# Fitting a minibinder to the helices of a DUF4296 protein

The starting design was a 69-residue minibinder, its four helices modelled against a helical surface of a DUF4296 domain-containing protein from Chryseobacterium.

Target sequence: MEITDRQIMKHLIYILLFFLCACTELIDKPKEVIEKEVMAEMIADFAINEQLMGMSDNYNLDNATRFTMKKYKVTSAAYADSYRYYTATGDMDKILKRAQKIIIKRDPQAGQYIEEQIAEEKRKEKERQEKEKKEQEKARSGEQKN

Starting binder: NNDDTAEAFRSFFLQYAEFIVKNGIPSREEIIKIMKEYLSDDLVEKIIKISDEYGLSPTVVAILLAASQ

Backbone model:
Amino acid sequence: MEITDRQIMKHLIYILLFFLCACTELIDKPKEVIEKEVMAEMIADFAINEQLMGMSDNYNLDNATRFTMKKYKVTSAAYADSYRYYTATGDMDKILKRAQKIIIKRDPQAGQYIEEQIAEEKRKEKERQEKEKKEQEKARSGEQKN
Amino acid sequence: NNDDTAEAFRSFFLQYAEFIVKNGIPSREEIIKIMKEYLSDDLVEKIIKISDEYGLSPTVVAILLAASQ
């Protein structure tokens, strides 16, 4: 009886695991997946073109979008499908980091400015945390004196 | 916290990509509207400040900030 119960439990666990594995194919790979490096280049181009289009009286969003799609020889559908795919797989963080490097290579001063802003915020946050710790230690020491 | 901020950035960038496919490259006003829907008010204010001070598009600022996390 005891062995039979353990065998039933093992079979139920294996059946459950098998069904879980069969249900883990949640992400469909699109027919036309744009290479990660190309995705990063396109993301950088769109962001930079956003800036350039805002600086021109001759503002034409449709032409800039079509030019970028033509430059990389991809369809808008493939771009959207690949973006959703990489977002679901968790690869977008790496793709965005690569897009950052592309932008910094084209404008190194922008990269330096952003790093200075991040460093300044980290320094200010450390100062606040250190001040808070000192206030907590002060309150704790005051309680112990009694 | 950082996990919530990272997820907010991922949501914004997905919507930015979908906007481009449907409508083309957005204007500054359209980008800020999308940012306000997905990013915290504090983060959007920071992005706008950096954008104005350095002359970068808000999306370039967002890429630089998100990838530095």
């Amino acid at each position: 009886m005891e062995i039979t119960d353990r065998q039933i439990m093992k079979h139920l666990i294996y059946i459950l695991l098998f069904f879980l594995c069969a249900c883990t194919e949640l992400i469909d790979k699109p027919k036309e997946v744009i290479e990660k490096e190309v995705m990063a280049e396109m993301i950088a181009d769109f962001a930079i073109n956003e800036q350039l289009m805002g600086m021109s009286d001759n503002y034409n969003l449709d032409n800039a979008t079509r030019f970028t799609m033509k430059k990389y020889k991809v369809t808008s559908a493939a771009y959207a499908d690949s973006y959703r795919y990489y977002t679901a797989t968790g690869d977008m963080d790496k793709i965005l980091k690569r897009a950052q490097k592309i932008i910094i290579k084209r404008d190194p001063q922008a990269g330096q400015y952003i790093e200075e802003q991040i460093a300044e915020e980290k320094r200010k946050e450390k100062e606040r945390q250190e001040k808070e710790k000192k206030e907590q230690e002060k309150a704790r020491s005051g309680e112990q004196k009694n | 916290n950082n996990d919530d901020t990272a997820e907010a950035f991922r949501s914004f960038f997905l919507q930015y990509a979908e906007f481009i496919v449907k409508n083309g490259i957005p204007s500054r006003e359209e980008i800020i509207k999308i940012m306000k829907e997905y990013l915290s008010d504090d983060l959007v204010e920071k992005i706008i400040k950096i954008s104005d001070e350095y002359g970068l598009s808000p999306t370039v600022v967002a890429i630089l900030l998100a990838a530095s996390q």

The binder's helix 1 lay along the target's Phe46, Ala80 and Tyr83, and the following loop reached toward Leu61 and Thr65. Helix 3 rested near the target's Tyr113, while helix 4 ran across Ala47, Gln100 and Ile103. All structures and binding effects described here came from computation, and none was measured in a laboratory.

Each round tested substitutions on the best design so far, called the reference, which at first was the starting design.

## The first loop and helix 4

Round 1 changed the binder's Ile25 to Leu. The isoleucine sat in the first loop against the target's Phe46, Asn49, Glu50, Leu61 and Ala64, its backbone hydrogen bonded to Thr65. Predicted affinity held steady, and Ile25 stayed. Leucine gave up Glu50 and Ala64 but kept the rest, which was apparently enough.

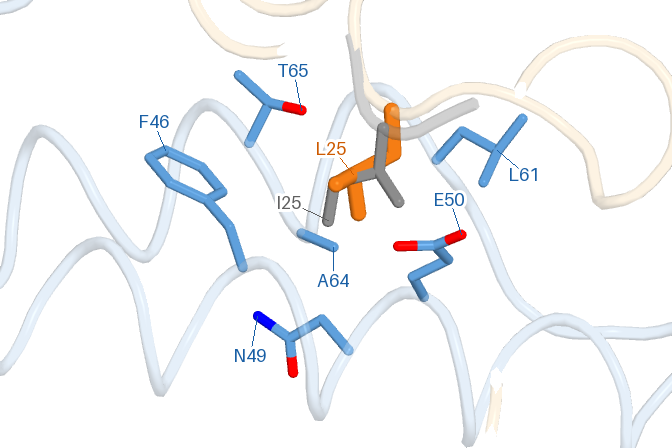
Ile25 to Leu near the target's Phe46, Asn49 and Leu61, with the old side chain gray, the new one orange and target residues blue. Throughout, dashed lines are the polar contacts of just the one model drawn; the text goes by what most predictions agree on, which may be fewer bonds.

Round 2 changed Val60 to Thr and Leu65 to Arg, both in the binder's helix 4. The valine had touched the target's Ala47 and Ile103, and the leucine its Ile118. The modelled binder held on more tightly, and became the reference. Thr60 kept only Ile103, while Arg65 still lay against Ile118 and added a salt bridge to the target's Glu121. Arginine can pack with its long stem and pair a charge at its tip, a plausible advantage here, though neither substitution was tested alone.

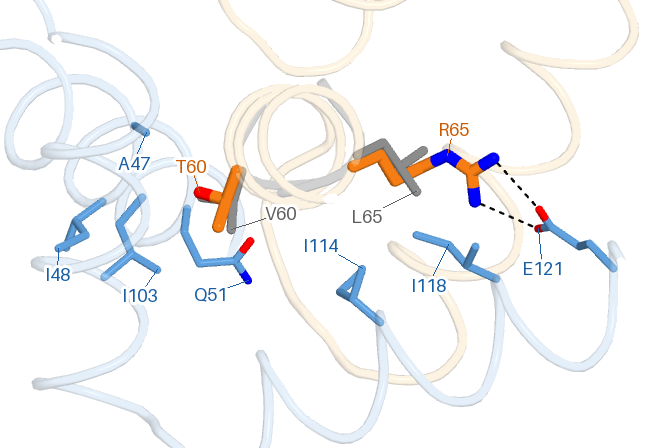
Val60 to Thr and Leu65 to Arg, with the target's Ala47, Ile103, Ile118 and Glu121.

## The faces of helices 1 and 4

Round 3 took the binder's Val21, which met the target's Ser76 and Ala80 from helix 1, to Ala. Binding was predicted to be as strong as before, and the valine was retained. Alanine reached only Ser76, suggesting that the contact with Ala80 contributed little.

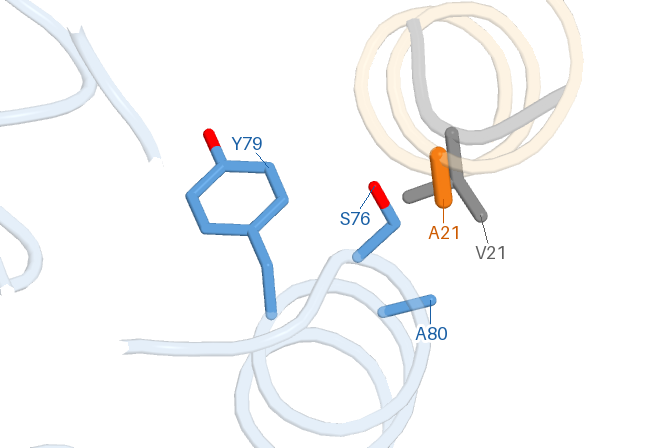
Val21 to Ala beside the target's Ser76, Tyr79 and Ala80.

In round 4, the neighboring Ile20, which rested on the target's Phe46, went to Phe. Computed affinity fell, so the substitution was dropped. The ring kept Phe46 and reached the target's Thr65, Met69 and Tyr79, but the binder's Ile25 lost Phe46, Ala64 and its backbone hydrogen bond to Thr65. The larger side chain probably made its new contacts by displacing the loop.

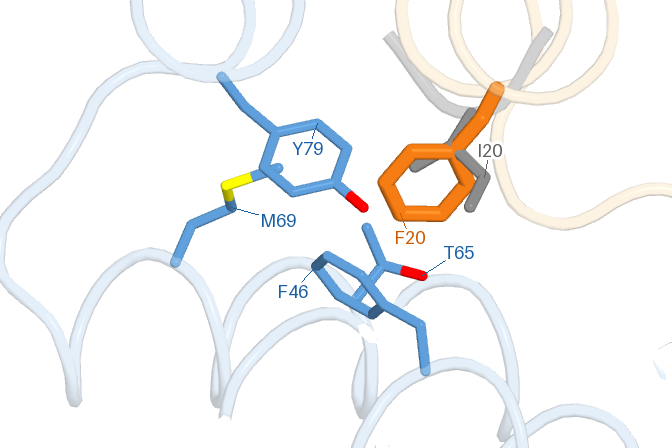
Ile20 to Phe among the target's Phe46, Thr65, Met69 and Tyr79.

Round 5 combined Glu18 to Phe in helix 1 with Thr60 to Trp in helix 4. The glutamate had formed a salt bridge with the target's Arg84, and the threonine had touched its Ile103. The predicted hold was far looser than the reference's, and both were discarded. Phe18 leaned on Arg84 without pairing its charge, while Trp60 spread across the target's Ala47, Ile48, Gln51, Ile103 and Asp107. Tryptophan may have been too bulky for this space, but the pairing left the blame uncertain.

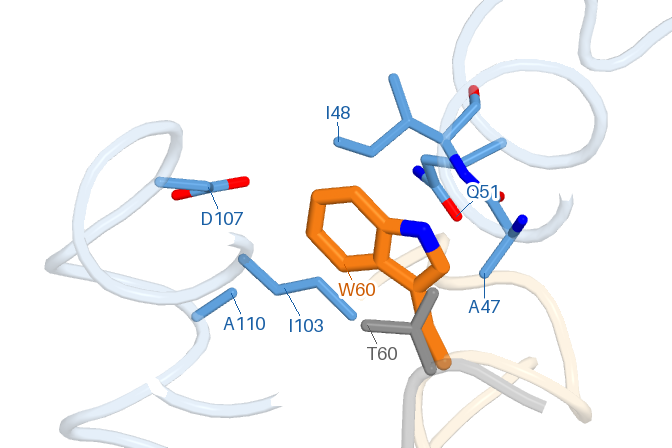
Thr60 to Trp, shown with the target's Ala47, Ile48, Gln51, Ile103 and Asp107.

Round 6 switched the binder's Ile63, set against the target's Ala99, Gln100 and Ile103, to Thr. This design bound more weakly in the prediction and was set aside. Threonine kept only Ile103, and the binder's Ile50 and Glu53 in helix 3 lost their hold on the target's Tyr113. A smaller, polar side chain likely filled this largely nonpolar patch less well.

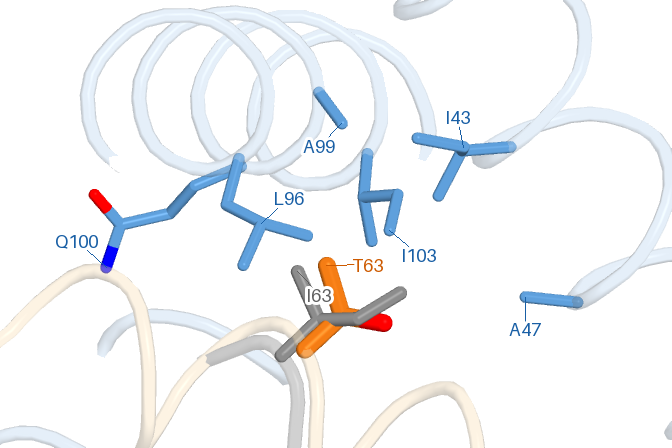
Ile63 to Thr near the target's Ala99, Gln100 and Ile103.

Round 7 changed Phe13 to Leu in the binder's helix 1. The phenylalanine packed against the target's Leu96 and had a hydrogen bond, involving backbone, with Tyr83. Expected affinity dropped sharply, and Phe13 stayed. Leucine still touched Leu96, but the hydrogen bond was gone. The ring may have seated the helix in a way that a smaller nonpolar side chain could not.

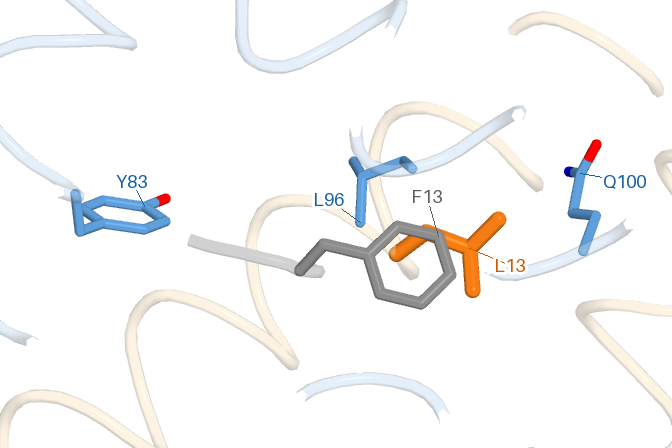
Phe13 to Leu with the target's Tyr83, Leu96 and Gln100.

## Around the target's Glu50 and the flanking patches

Round 8 shortened Ile31, which touched the target's Glu50 from the binder's helix 2, to Val. The modelled grip was tighter than the reference's, and Val31 was carried forward. Valine kept the same contact, while the binder's Tyr16 gained packing against the target's Phe46 and a hydrogen bond to its backbone. Removing a little bulk may have let neighboring residues settle, an indirect effect at most.

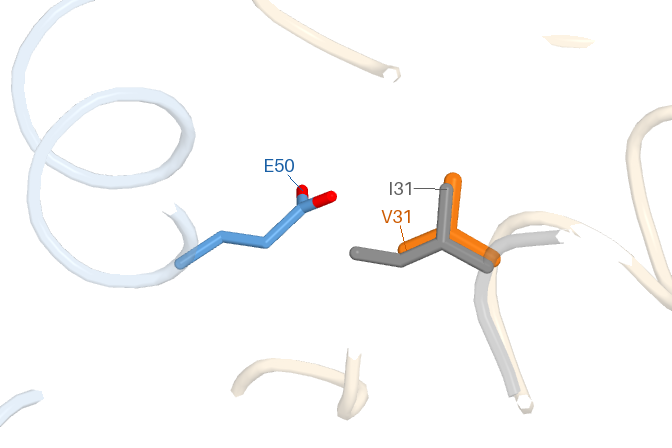
Ile31 to Val next to the target's Glu50.

Round 9 paired Ile25 to Tyr with Tyr54 to Asn. The binder's Ile25 occupied its loop site between the target's Phe46 and Thr65. Tyr54, in helix 3, lay on the target's Gln109, Ala110 and Tyr113 and hydrogen bonded to Asp107 and the backbone of Ala110. Predicted binding was weaker, so neither was kept. Tyr25 gained the target's Met53 and a hydrogen bond to Asn49, but lost Glu50 and the backbone bond to Thr65. Asn54 touched only Tyr113. Either set of losses could have been responsible.

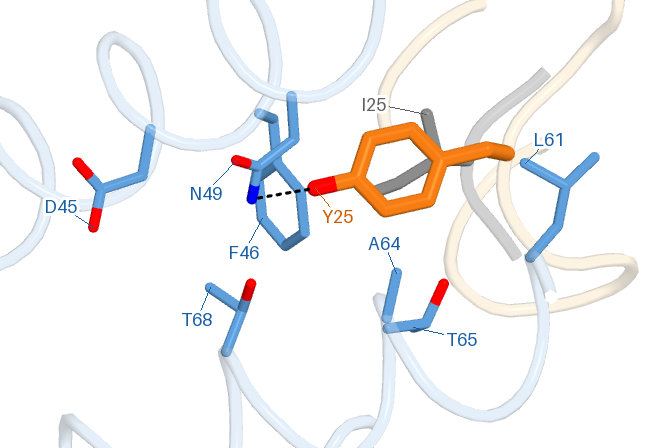
Ile25 to Tyr among the target's Phe46, Asn49, Leu61, Ala64 and Thr65.

Round 10 returned to the binder's Val21, still against the target's Ser76 and Ala80, and made it Ile. Computed affinity stayed about level, leaving the reference unchanged. Isoleucine traded Ser76 for the target's Tyr79. With alanine also tolerated, this position seemed undemanding about the size of a modest nonpolar side chain.

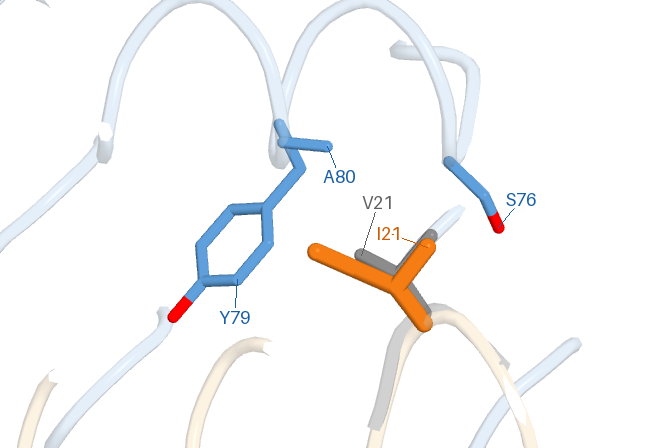
Val21 to Ile beside the target's Ser76, Tyr79 and Ala80.

Round 11 changed Leu64 to Phe in the binder's helix 4. The leucine touched the target's Gln100, Ile103, Ile104, Ala110 and Ile114, with a backbone hydrogen bond to Gln100. The binder was predicted to hold on more tightly, making this the new reference. Phenylalanine gave up Ala110 and the hydrogen bond but reached the target's Gly111 and Glu115. Glycine has no side chain, so it probably left room for a ring among the surrounding isoleucines.

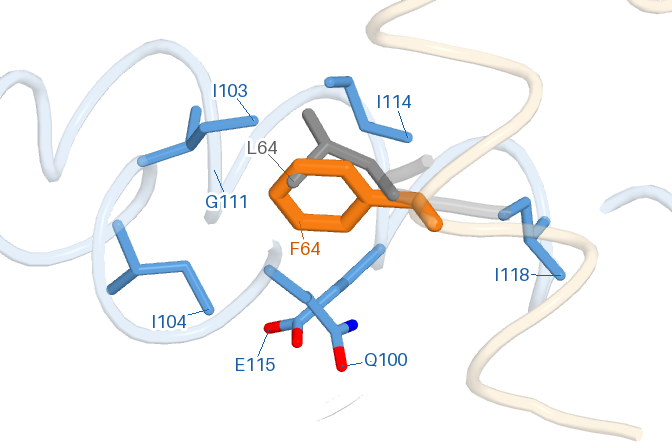
Leu64 to Phe with the target's Gln100, Ile103, Ile104, Gly111, Ile114 and Glu115.

Round 12 replaced the binder's Tyr16, hydrogen bonded to the target's Glu50 and the backbone of Phe46, with Asp. Modelled binding was about as strong as before, and the tyrosine remained. Aspartate lost both bonds and put a negative charge near Glu50, which would ordinarily be unfavorable. New contacts from the binder's Leu56, Thr59 and Thr60 to the target's Glu50 and Gln51 may have compensated.

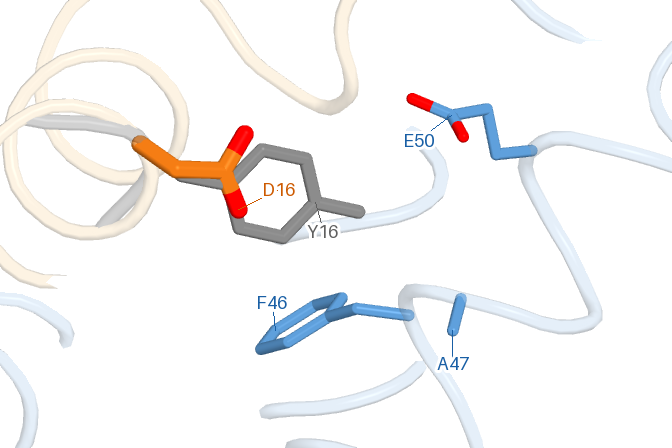
Tyr16 to Asp near the target's Phe46, Ala47 and Glu50.

## The approach to helix 4 and the rim

Round 13 made two substitutions, Leu56 to Ser and Ile63 to Tyr. The binder's Leu56, in the loop before helix 4, rested on the target's Ile114, while Ile63 met its Ile43, Ala99, Gln100 and Ile103. Predicted affinity fell steeply, and both were rejected. Ser56 only grazed the target. Tyr63 kept Ile43 but otherwise shifted to Ala47 and Leu96, and the binder's Phe13 lost its contacts with the target's Tyr83. Crowding by the tyrosine, lost packing at the serine, or both could explain the result.

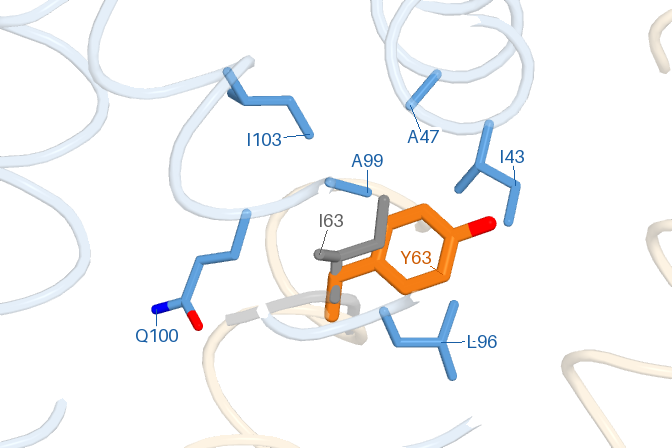
Ile63 to Tyr among the target's Ile43, Ala47, Leu96, Ala99 and Ile103.

Round 14 changed Pro58 to Arg at the start of the binder's helix 4, where proline had only brushed the target's Glu50. The computed hold was much looser, so Pro58 stayed. Arginine made just glancing contact with the target's Glu50 and Gln117, yet the whole binder shifted and its Ile25 lost Ala64 and Thr65. Proline restricts the backbone and often suits a helix's first turn, so its role was probably structural.

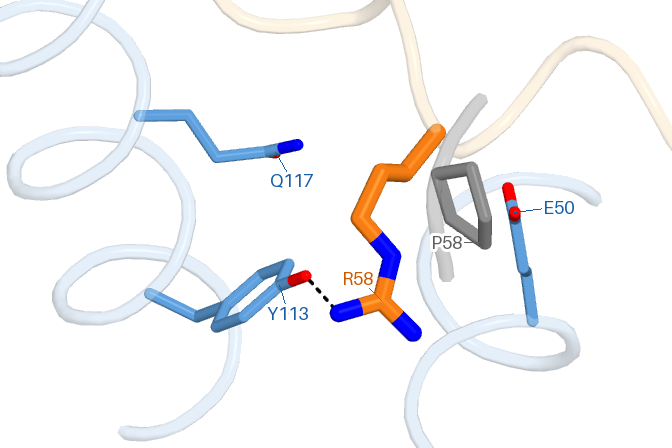
Pro58 to Arg with the target's Glu50, Tyr113 and Gln117.

In round 15, the binder's Ser27, touching the target's Met53 from the first loop, became Arg. Binding was expected to match the reference, which kept its serine. Arginine merely skimmed the target's Met53 and Leu61, consistent with a rim position where a long side chain could point into solvent.

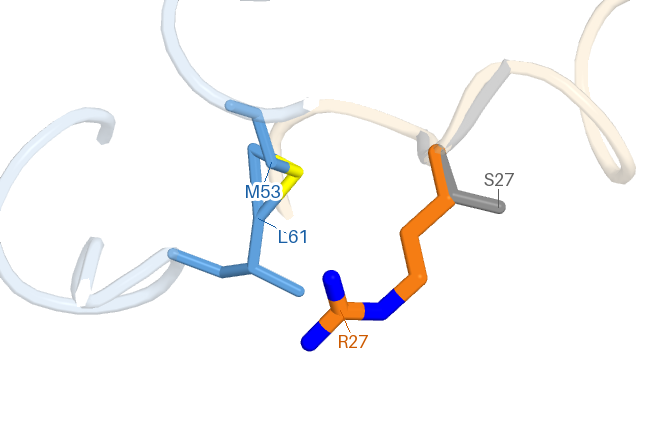
Ser27 to Arg near the target's Met53 and Leu61.

Round 16 changed the binder's Glu18, the salt-bridge partner of the target's Arg84, to Ser. Predicted affinity held steady, and Glu18 was retained. Serine made no lasting contact with the target, so the bridge seemed dispensable. That pointed suspicion in round 5 toward Trp60, without clearing Phe18.

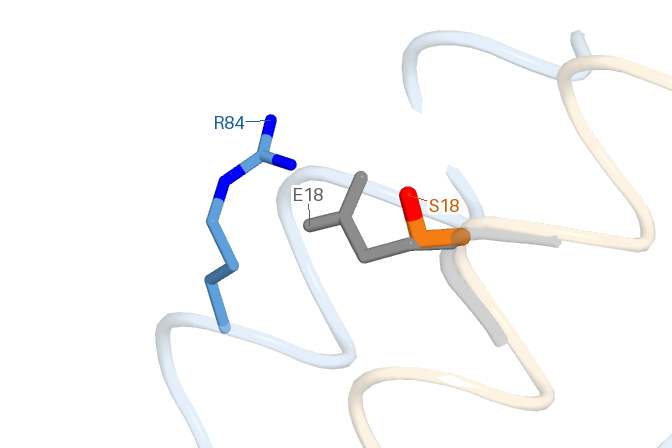
Glu18 to Ser beside the target's Arg84.

## The whole interface

The best design was the one from round 11, carrying Ile31 to Val, Val60 to Thr, Leu64 to Phe and Leu65 to Arg. It was predicted to bind far better than the starting design, with a confidently modelled interface.

Final binder: NNDDTAEAFRSFFLQYAEFIVKNGIPSREEVIKIMKEYLSDDLVEKIIKISDEYGLSPTTVAIFRAASQ

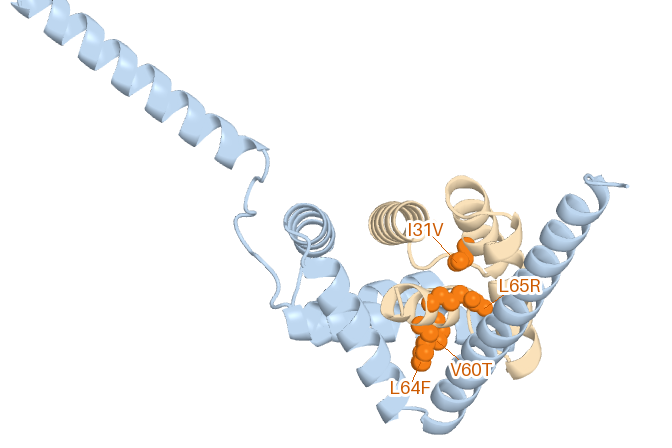
The final complex, with the target pale blue, the binder pale orange and side chains that differ from the start as orange spheres.

The predictions favored nonpolar side chains matched to the available space. On the binder, that meant phenylalanine at 13 against the target's Tyr83 and Leu96, phenylalanine at 64 among its Ile103, Ile104 and Ile114, and isoleucine at 20 and 63, facing its Phe46 and Ile103 respectively. Isoleucine or leucine suited binder position 25, and valine was preferred at 31. Thr60 and Arg65 were favored as a pair, the arginine reaching the target's Glu121. Binder positions 16, 18, 21 and 27 left some freedom.

The predictions argued against shrinking the binder's Phe13 or Ile63, placing a ring at 20, or trading Pro58 for arginine. More tentatively, because these came in pairs, they discouraged large aromatics at 18, 25, 60 and 63 and small polar replacements for Tyr54 and Leu56. Added bulk was favored where the target appeared to have room for it, beside its Gly111.